Editing a helical minibinder against an ArsR-type helix-turn-helix domain

The site posed a problem of mixed chemistry: serine and threonine hydroxyls, lysine and arginine charges, and a few nonpolar side chains shared one surface. A binder had to make up for the water it displaced from the polar groups while also fitting the nonpolar ones. The target was an HTH arsR-type domain-containing protein from the Bacteroidota/Chlorobiota group, and the binder had 90 residues. All structures and effects on binding here are a model's presumably reasonable estimates, not measurements.

Target sequence: MNSDKILFKLHAEVCNSMGHPIRLETVHLLKEAELSFSEIAELIGVGKSTLARHLSLMVSNGIIIQRKEGVNVYYKIASPKITTACALMREVLIERLKSNIDIIPNVD

Starting binder sequence: NKKLSEEQKETLKEIVKEIREKIDSSKFDGLIEMLEVIVEDDDLEDALDAAEDAYDKFFNSSGVDEDSEIGILAKKFYFYYKKLVNELNQ

Computed backbone of the complex, before any changes:
């Protein structure tokens, strides 16, 4: 009876798990390759514990997969559908920005 | 320049190891790794914030019972870590 409402709630949780600049950048970095924790931290330029908080949320919600190899931890996208969805949302943003540029009136 | 001693870090690592041994679900893999990062992070302010966040996630997001073995260990980690950081700031 409430299956559609439950699905909307779960869907929102997945979307929220990607709704942060650090997490969106992480998805972007992982679209083509599996990366270590250290590599992601270096590329994004955030503190270790701050990154760990974001990656923990993404692992918990099934956005990325964690793989431990000795002392190193590696991350990859759980599904290419995730990178496709993020790319489509980025395209919508770019189209909106282009539209604003094309119709921005003269300031004089 | 204040940081945890290697002995203090080893104590915290032992708690994380116990948590890992009690867990049989991969849904906690991110939280466990978060705790391991916290132990080794010399940025104590950032790490303490993360420790508080991990505590919240164990009980409010993952549904761990406070009286369970995992719940007791998660509380032990957080309050011991907080105690250590507070002592270094005095």
């Amino acid at each position: 009876m409430n299956s559609d409402k439950i699905l909307f709630k779960l869907h929102a949780e997945v979307c929220n798990s990607m709704g942060h600049p650090i997490r969106l950048e992480t998805v972007h970095l992982l679209k083509e390759a599996e990366l270590s924790f250290s590599e992601i931290a270096e590329l994004i330029g955030v503190g270790k514990s701050t990154l760990a908080r974001h990656l923990s949320l993404m692992v918990s919600n099934g956005i990325i997969i964690q793989r431990k190899e000795g002392v190193n931890v590696y991350y990859k996208i759980a599904s290419p559908k995730i990178t496709t969805a993020c790319a489509l949302m980025r395209e919508v943003l770019i189209e909106r920005l282009k539209s604003n540029i094309d119709i921005i009136p003269n300031v004089d | 320049n204040k940081k945890l001693s290697e002995e203090q870090k080893e104590t915290l690592k032992e708690i994380v190891k116990e948590i890992r041994e009690k867990i049989d679900s991969s849904k906690f893999d991110g939280l466990i790794e978060m705790l391991e990062v916290i132990v080794e992070d010399d940025d104590l302010e950032d790490a303490l914030d993360a420790a508080e966040d991990a505590y919240d996630k164990f009980f409010n997001s993952s549904g761990v019972d406070e009286d369970s073995e995992i719940g007791i260990l998660a509380k032990k980690f957080y309050f011991y870590y907080k105690k250590l950081v507070n002592e270094l700031n005095q």

Each trial edited the parent, the best design up to that point. Residues belong to the binder unless labelled as the target's.

1. Asp46Tyr and Ala50Glu changed helix 3, where Asp46 had hydrogen-bonded to target Thr50 and Ala50 had rested against target Ser49 and Arg53. Predicted affinity was much lower, and no reliable complex emerged. Losing the carboxylate or crowding the alanine's space could have been responsible.

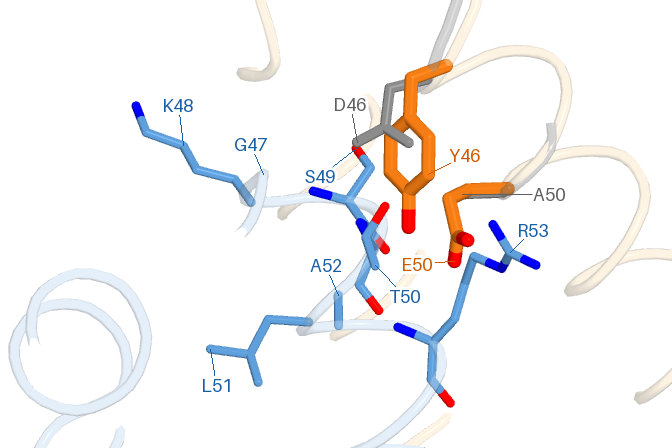
Asp46Tyr and Ala50Glu overlaid on the parent's pose near target Ser49, Thr50 and Arg53, with old side chains gray, new ones orange and target residues blue. The close-ups each come from a single predicted structure, whose polar contacts are dashed; the discussion ignores those that don't recur across predictions.

2. Lys27Arg replaced a helix 2 residue with no steady target contact. Predicted binding was essentially unchanged. The arginine only grazed target Ser60, probably too peripheral a contact to matter.

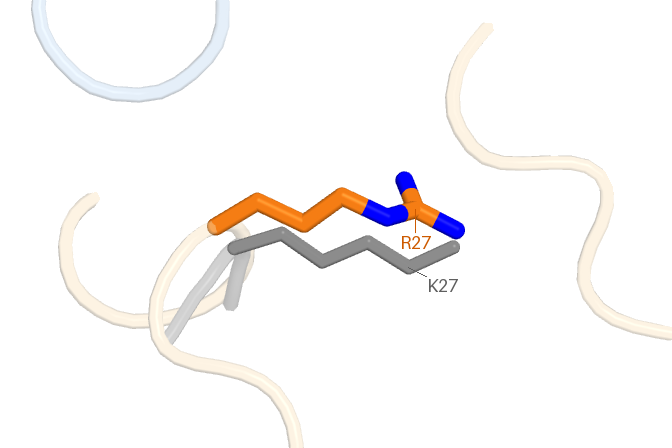
Lys27Arg, with no target residue near enough to draw.

3. Glu33Ala, Glu36Tyr, Asp46Arg and Asp49Asn came together. Both glutamates had formed salt bridges with target Lys68, Asp46 had bonded to target Thr50, and Asp49 had brushed target Arg53. The variant was predicted to bind far worse and had no dependable pose. Removing four acids plausibly suited this basic surface poorly.

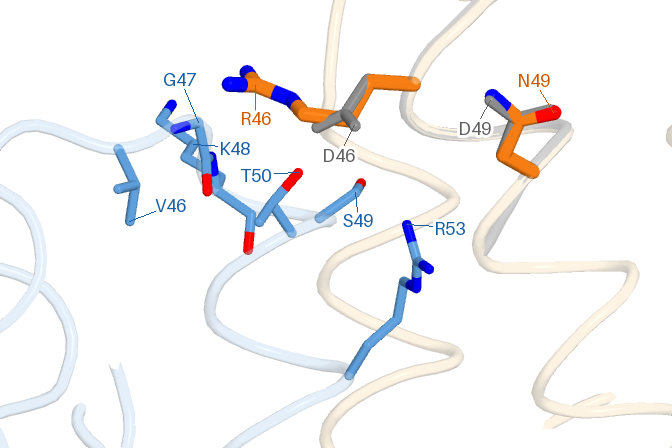
Asp46Arg and Asp49Asn overlaid on the parent's pose near target Ser49, Thr50 and Arg53.

4. Glu33Phe replaced a helix 2 glutamate that had lain against target Gln66 and Val73 and paired with target Lys68. The edit was predicted to improve binding and was carried forward. The ring packed against target Phe37 and Val73, while Asp53 traded its salt bridge with target Arg53 for packing. Covering the nonpolar patch apparently outweighed the lost charge pairs.

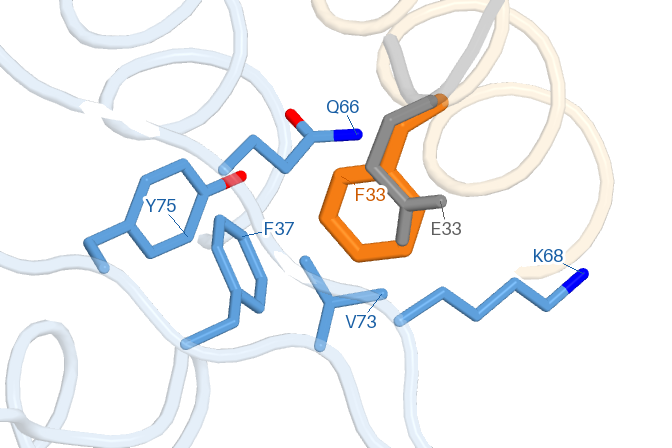
Glu33Phe beside target Phe37, Gln66, Lys68 and Val73.

5. Phe33Leu, Val37Asp, Ile38Val and Asp46Pro were combined. Phe33 and Val37 had both touched target Phe37, Ile38 had skimmed target Ser49, and Asp46 had bonded to target Ser49 and Thr50. Predicted affinity was far lower, with the pose left uncertain. A charge in a nonpolar contact and a proline unable to make the aspartate's bonds were both suspects.

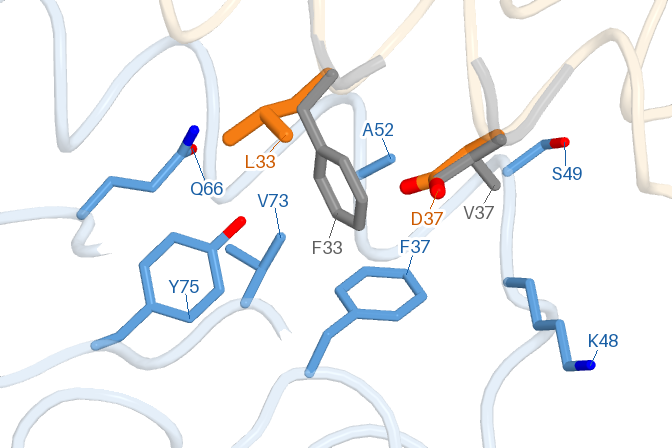
Val37Asp and Phe33Leu overlaid on the parent's pose near target Phe37, Ala52 and Val73.

6. Asp46Glu and Lys57Gln altered two helix 3 residues, hydrogen-bonded respectively to target Ser49 and Thr50 and to the backbone of target Arg53. The pair was predicted to bind better and became the parent. Glu46 kept a bond to target Thr50 and reached target Gly47. Gln57 kept its backbone bond, added one to target Ser56 and touched target Leu57, and Asp53 regained its salt bridge. Longer reach or less positive charge may have helped.

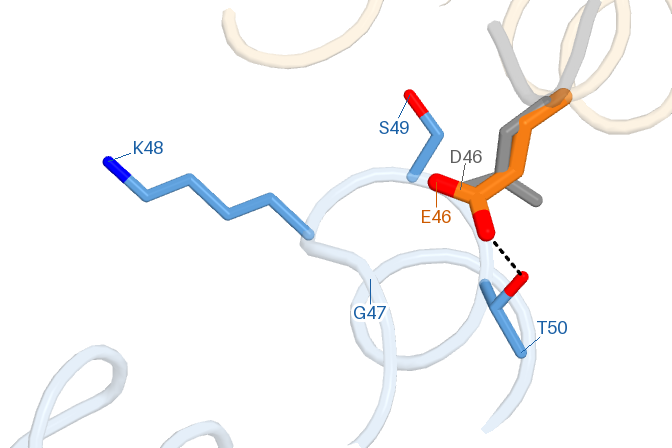
Asp46Glu beside target Gly47, Ser49 and Thr50.

7. Glu36Pro and Val37Lys changed neighbours in helix 2. Glu36 had no steady contact by then, whereas Val37 had nestled against target Phe37, Lys48 and Ala52. The edits were predicted to impair binding severely, and no credible pose remained. Proline may have distorted the helix, or the lysine may have been repelled by target Lys48.

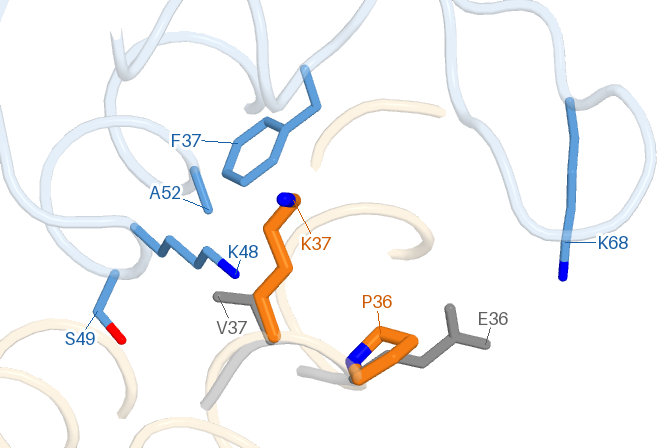
Val37Lys and Glu36Pro overlaid on the parent's pose near target Phe37, Lys48 and Ala52.

8. Leu31Glu, Phe33Val, Ala50Ser and Asp53Gln spanned both contact helices. Leu31's backbone had bonded to target Ser56, Phe33 had covered target Phe37 and Val73, Ala50 had touched target Ser49 and Arg53, and Asp53 had paired with that arginine. Predicted affinity was lower. Val33 no longer reached target Phe37, Glu31 lost the backbone bond, and Gln53 offered only a neutral hydrogen bond. Ser50's new bonds to the target backbone apparently did not compensate.

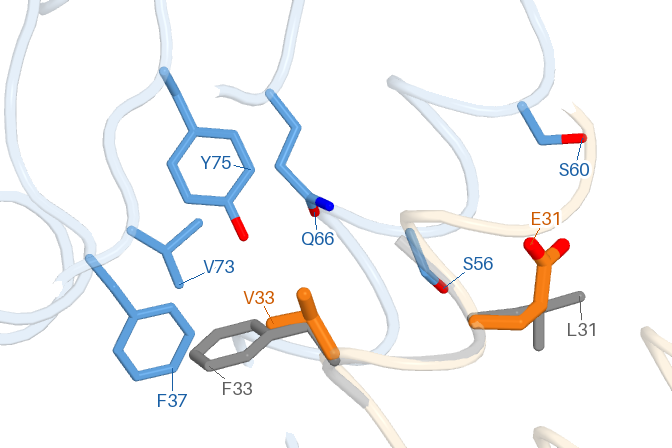
Phe33Val and Leu31Glu near target Phe37, Ser56 and Val73.

9. Lys27Glu, Phe33His, Glu46Arg and Ala47Val replaced the ring on target Phe37, the acid on target Thr50, and two residues at the interface's fringe. The variant was predicted to bind much worse and lacked a trustworthy pose. A more polar ring or the reversed charge at 46 could explain this.

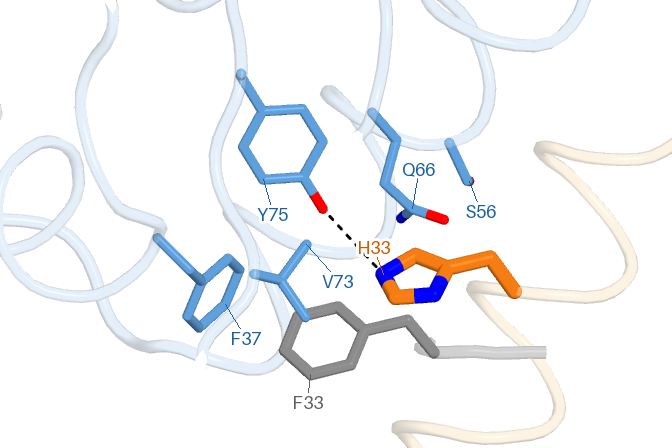
Phe33His near target Phe37 and Val73.

10. Leu31Ile, Phe33Tyr, Leu44Tyr and Ser62Leu were made together. Leu31 had bonded to target Ser56, Phe33 had covered target Phe37 and Val73, Leu44 had no steady contact, and Ser62 had brushed target Ser60. Predicted affinity was higher, and all four were kept. Ile31 and Tyr33 preserved the old contacts, Tyr44 stayed clear of the target, and Leu62 packed against target Ser60, though Gln57 left target Leu57. The added packing may have helped, but no edit was isolated.

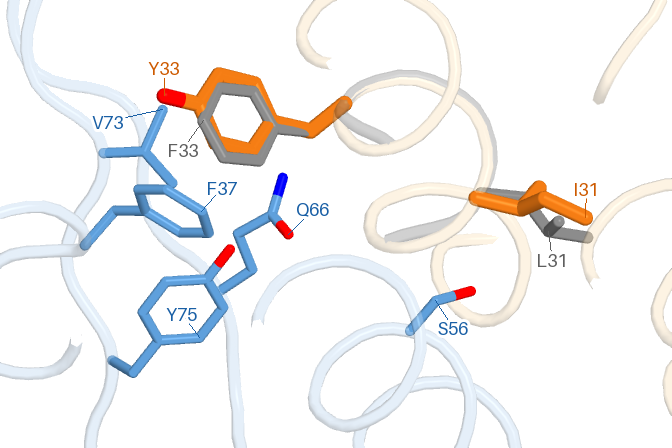
Phe33Tyr and Leu31Ile near target Phe37, Ser56 and Val73.

11. Arg20Lys, Asp29Glu, Tyr33Asp and Gln57Tyr followed. Arg20 had no steady contact, Asp29's backbone had bonded to target Gln66, Tyr33 had covered the nonpolar patch, and Gln57 had bonded to target Arg53 and Ser56. The set was predicted to impair binding greatly, leaving the pose unresolved. A short acid on the patch and the loss of glutamine's amide were plausible causes.

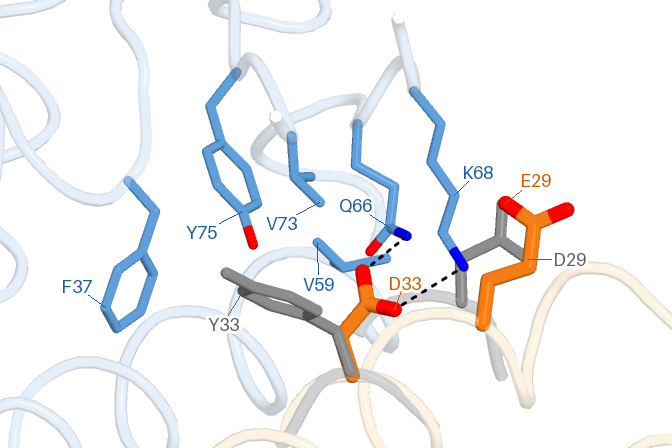
Tyr33Asp and Asp29Glu near target Phe37, Gln66 and Val73.

12. Asp29Asn, Tyr33Lys, Glu46Asp and Leu62Ile changed residues that had touched, in order, target Gln66, Phe37, Thr50 and Ser60. This design was predicted to bind worse. Asn29 kept its contacts, Asp46 held only target Thr50, and Ile62 scarcely reached target Ser60. Lys33 still lay on target Phe37 and Val73, but a flexible, charged chain probably covered them less well than a ring.

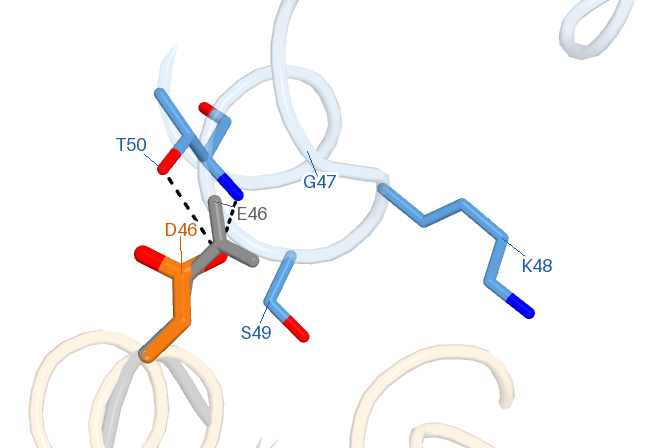
Glu46Asp beside target Gly47, Ser49 and Thr50.

13. Tyr33Glu and Asp41Gln replaced the ring on the patch and a loop aspartate hydrogen-bonded to the side chain and backbone of target Ser49. Predicted affinity was far lower. Glu33 paired with target Lys68 but missed target Phe37, and Gln41 merely leaned on target Lys48. The first loss echoed trial 4 in reverse, and the lost serine bonds likely added to it.

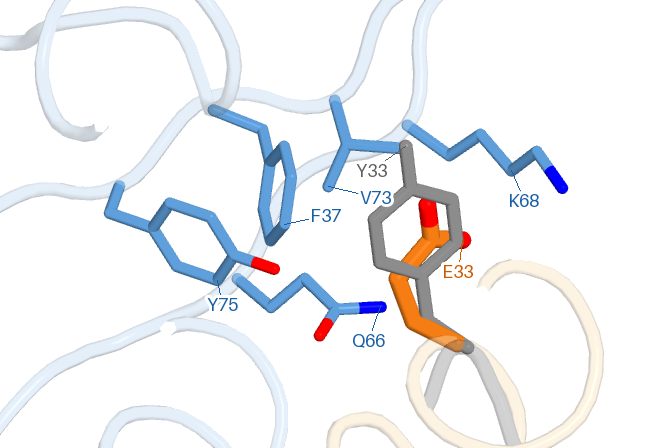
Tyr33Glu near target Phe37, Lys68 and Val73.

14. Lys27Leu, Gly30Gln, Val37Trp and Asp49Trp were tried together. Val37 had fitted against target Phe37, Lys48 and Ala52, while the others had only skirted the target. The variant was predicted to bind far worse, with no convincing pose. Added bulk at 30 or 37 may have held helix 2 off the surface.

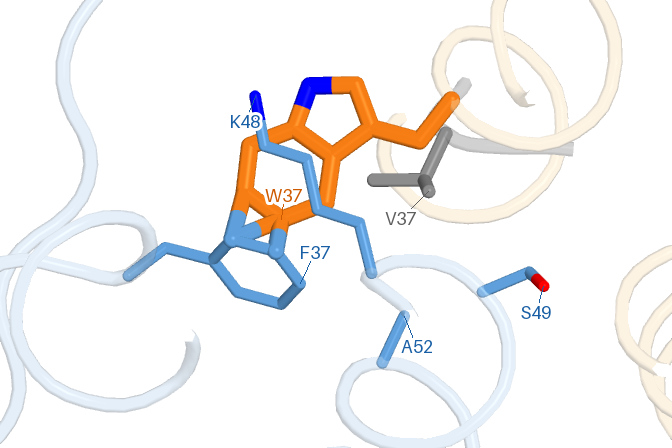
Val37Trp near target Phe37, Lys48 and Ala52.

15. Asp29Arg reversed the charge of a residue that had touched target Gln66 and bonded to it through the backbone. Predicted affinity stayed about level, so the parent stood. Arg29 kept that bond and also bonded to the backbone of target Gln66. A main-chain contact presumably depended little on the side chain.

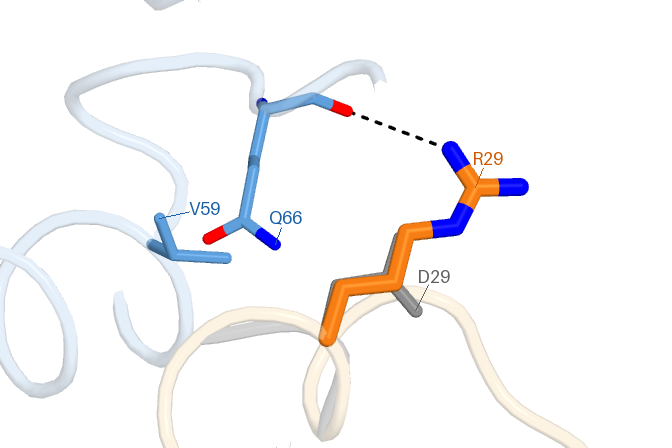
Asp29Arg beside target Val59 and Gln66.

16. Lys17Glu, Asp29Asn, Met34Leu and Glu46Asp were combined. Lys17 had no steady contact, Asp29 and Glu46 had bonded to target Gln66 and Thr50, and Met34 had packed against target Ala52, Arg53 and Ser56. No clear change in binding was predicted, and the edits were dropped. Leu34 matched methionine's contacts and the hydrogen bonds survived. This suggested that the edits at 33 or 62 had caused trial 12's decline, and that Gln57 may have mattered more in trial 6.

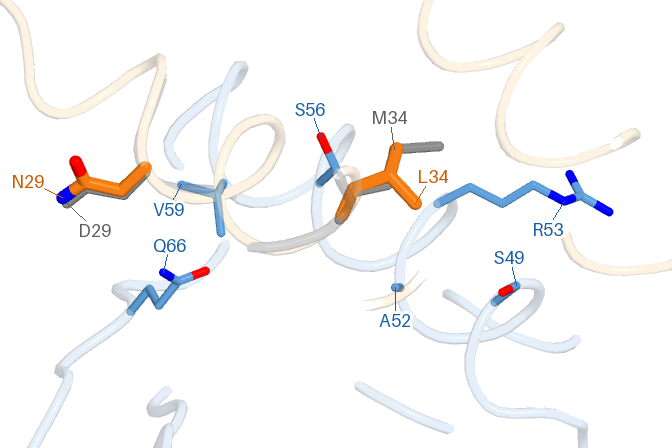
Met34Leu and Asp29Asn near target Ala52, Arg53, Ser56 and Gln66.

17. Asp41Tyr alone replaced the loop residue bonded to target Ser49. It was predicted to impair binding sharply. Tyrosine lay against target Lys48 and Ser49 without hydrogen bonds, and Glu46 and Ala50 each lost a contact. As with glutamine, a larger neutral residue seemed unable to substitute for the compact carboxylate.

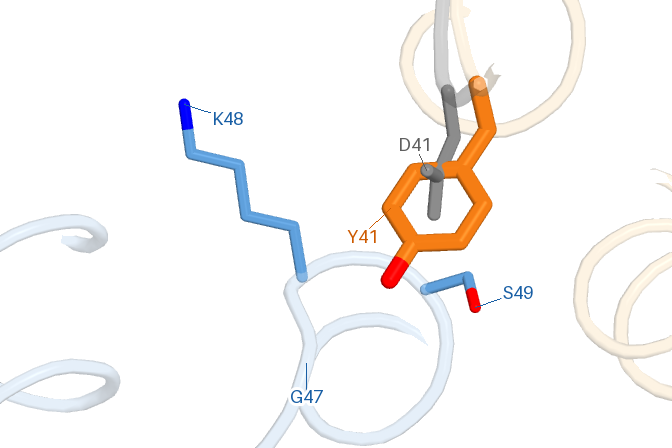
Asp41Tyr beside target Gly47, Lys48 and Ser49.

The best design came from trial 10 and differed from the start by Leu31Ile, Glu33Tyr, Leu44Tyr, Asp46Glu, Lys57Gln and Ser62Leu. It was predicted to bind far better than the start, with a confidently modelled interface.

Final binder sequence: NKKLSEEQKETLKEIVKEIREKIDSSKFDGIIYMLEVIVEDDDYEEALDAAEDAYDQFFNSLGVDEDSEIGILAKKFYFYYKKLVNELNQ

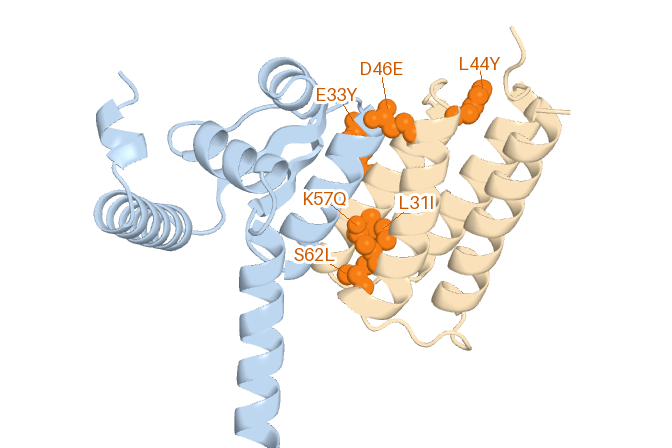
The whole final complex, target pale blue and binder pale orange, with side chains that differ from the start as orange spheres.

The predictions favored an aromatic ring, phenylalanine or tyrosine, at binder position 33 over target Phe37 and Val73, and aspartate at 41 against target Ser49. Single edits supported both positions. Evidence from combined edits favored either acid at 46 for target Thr50, a compact valine at 37, and methionine or leucine at 34. It also favored keeping Ala50, Asp53 opposite target Arg53, Gln57 bonded to target Ser56, and Leu62 against target Ser60. Positions 27 and 29 appeared tolerant. The predictions argued against charge at 33, charge or bulk at 37, larger neutral residues at 41, arginine at 46 and proline in the contact helices, although most of these were tested only alongside other edits.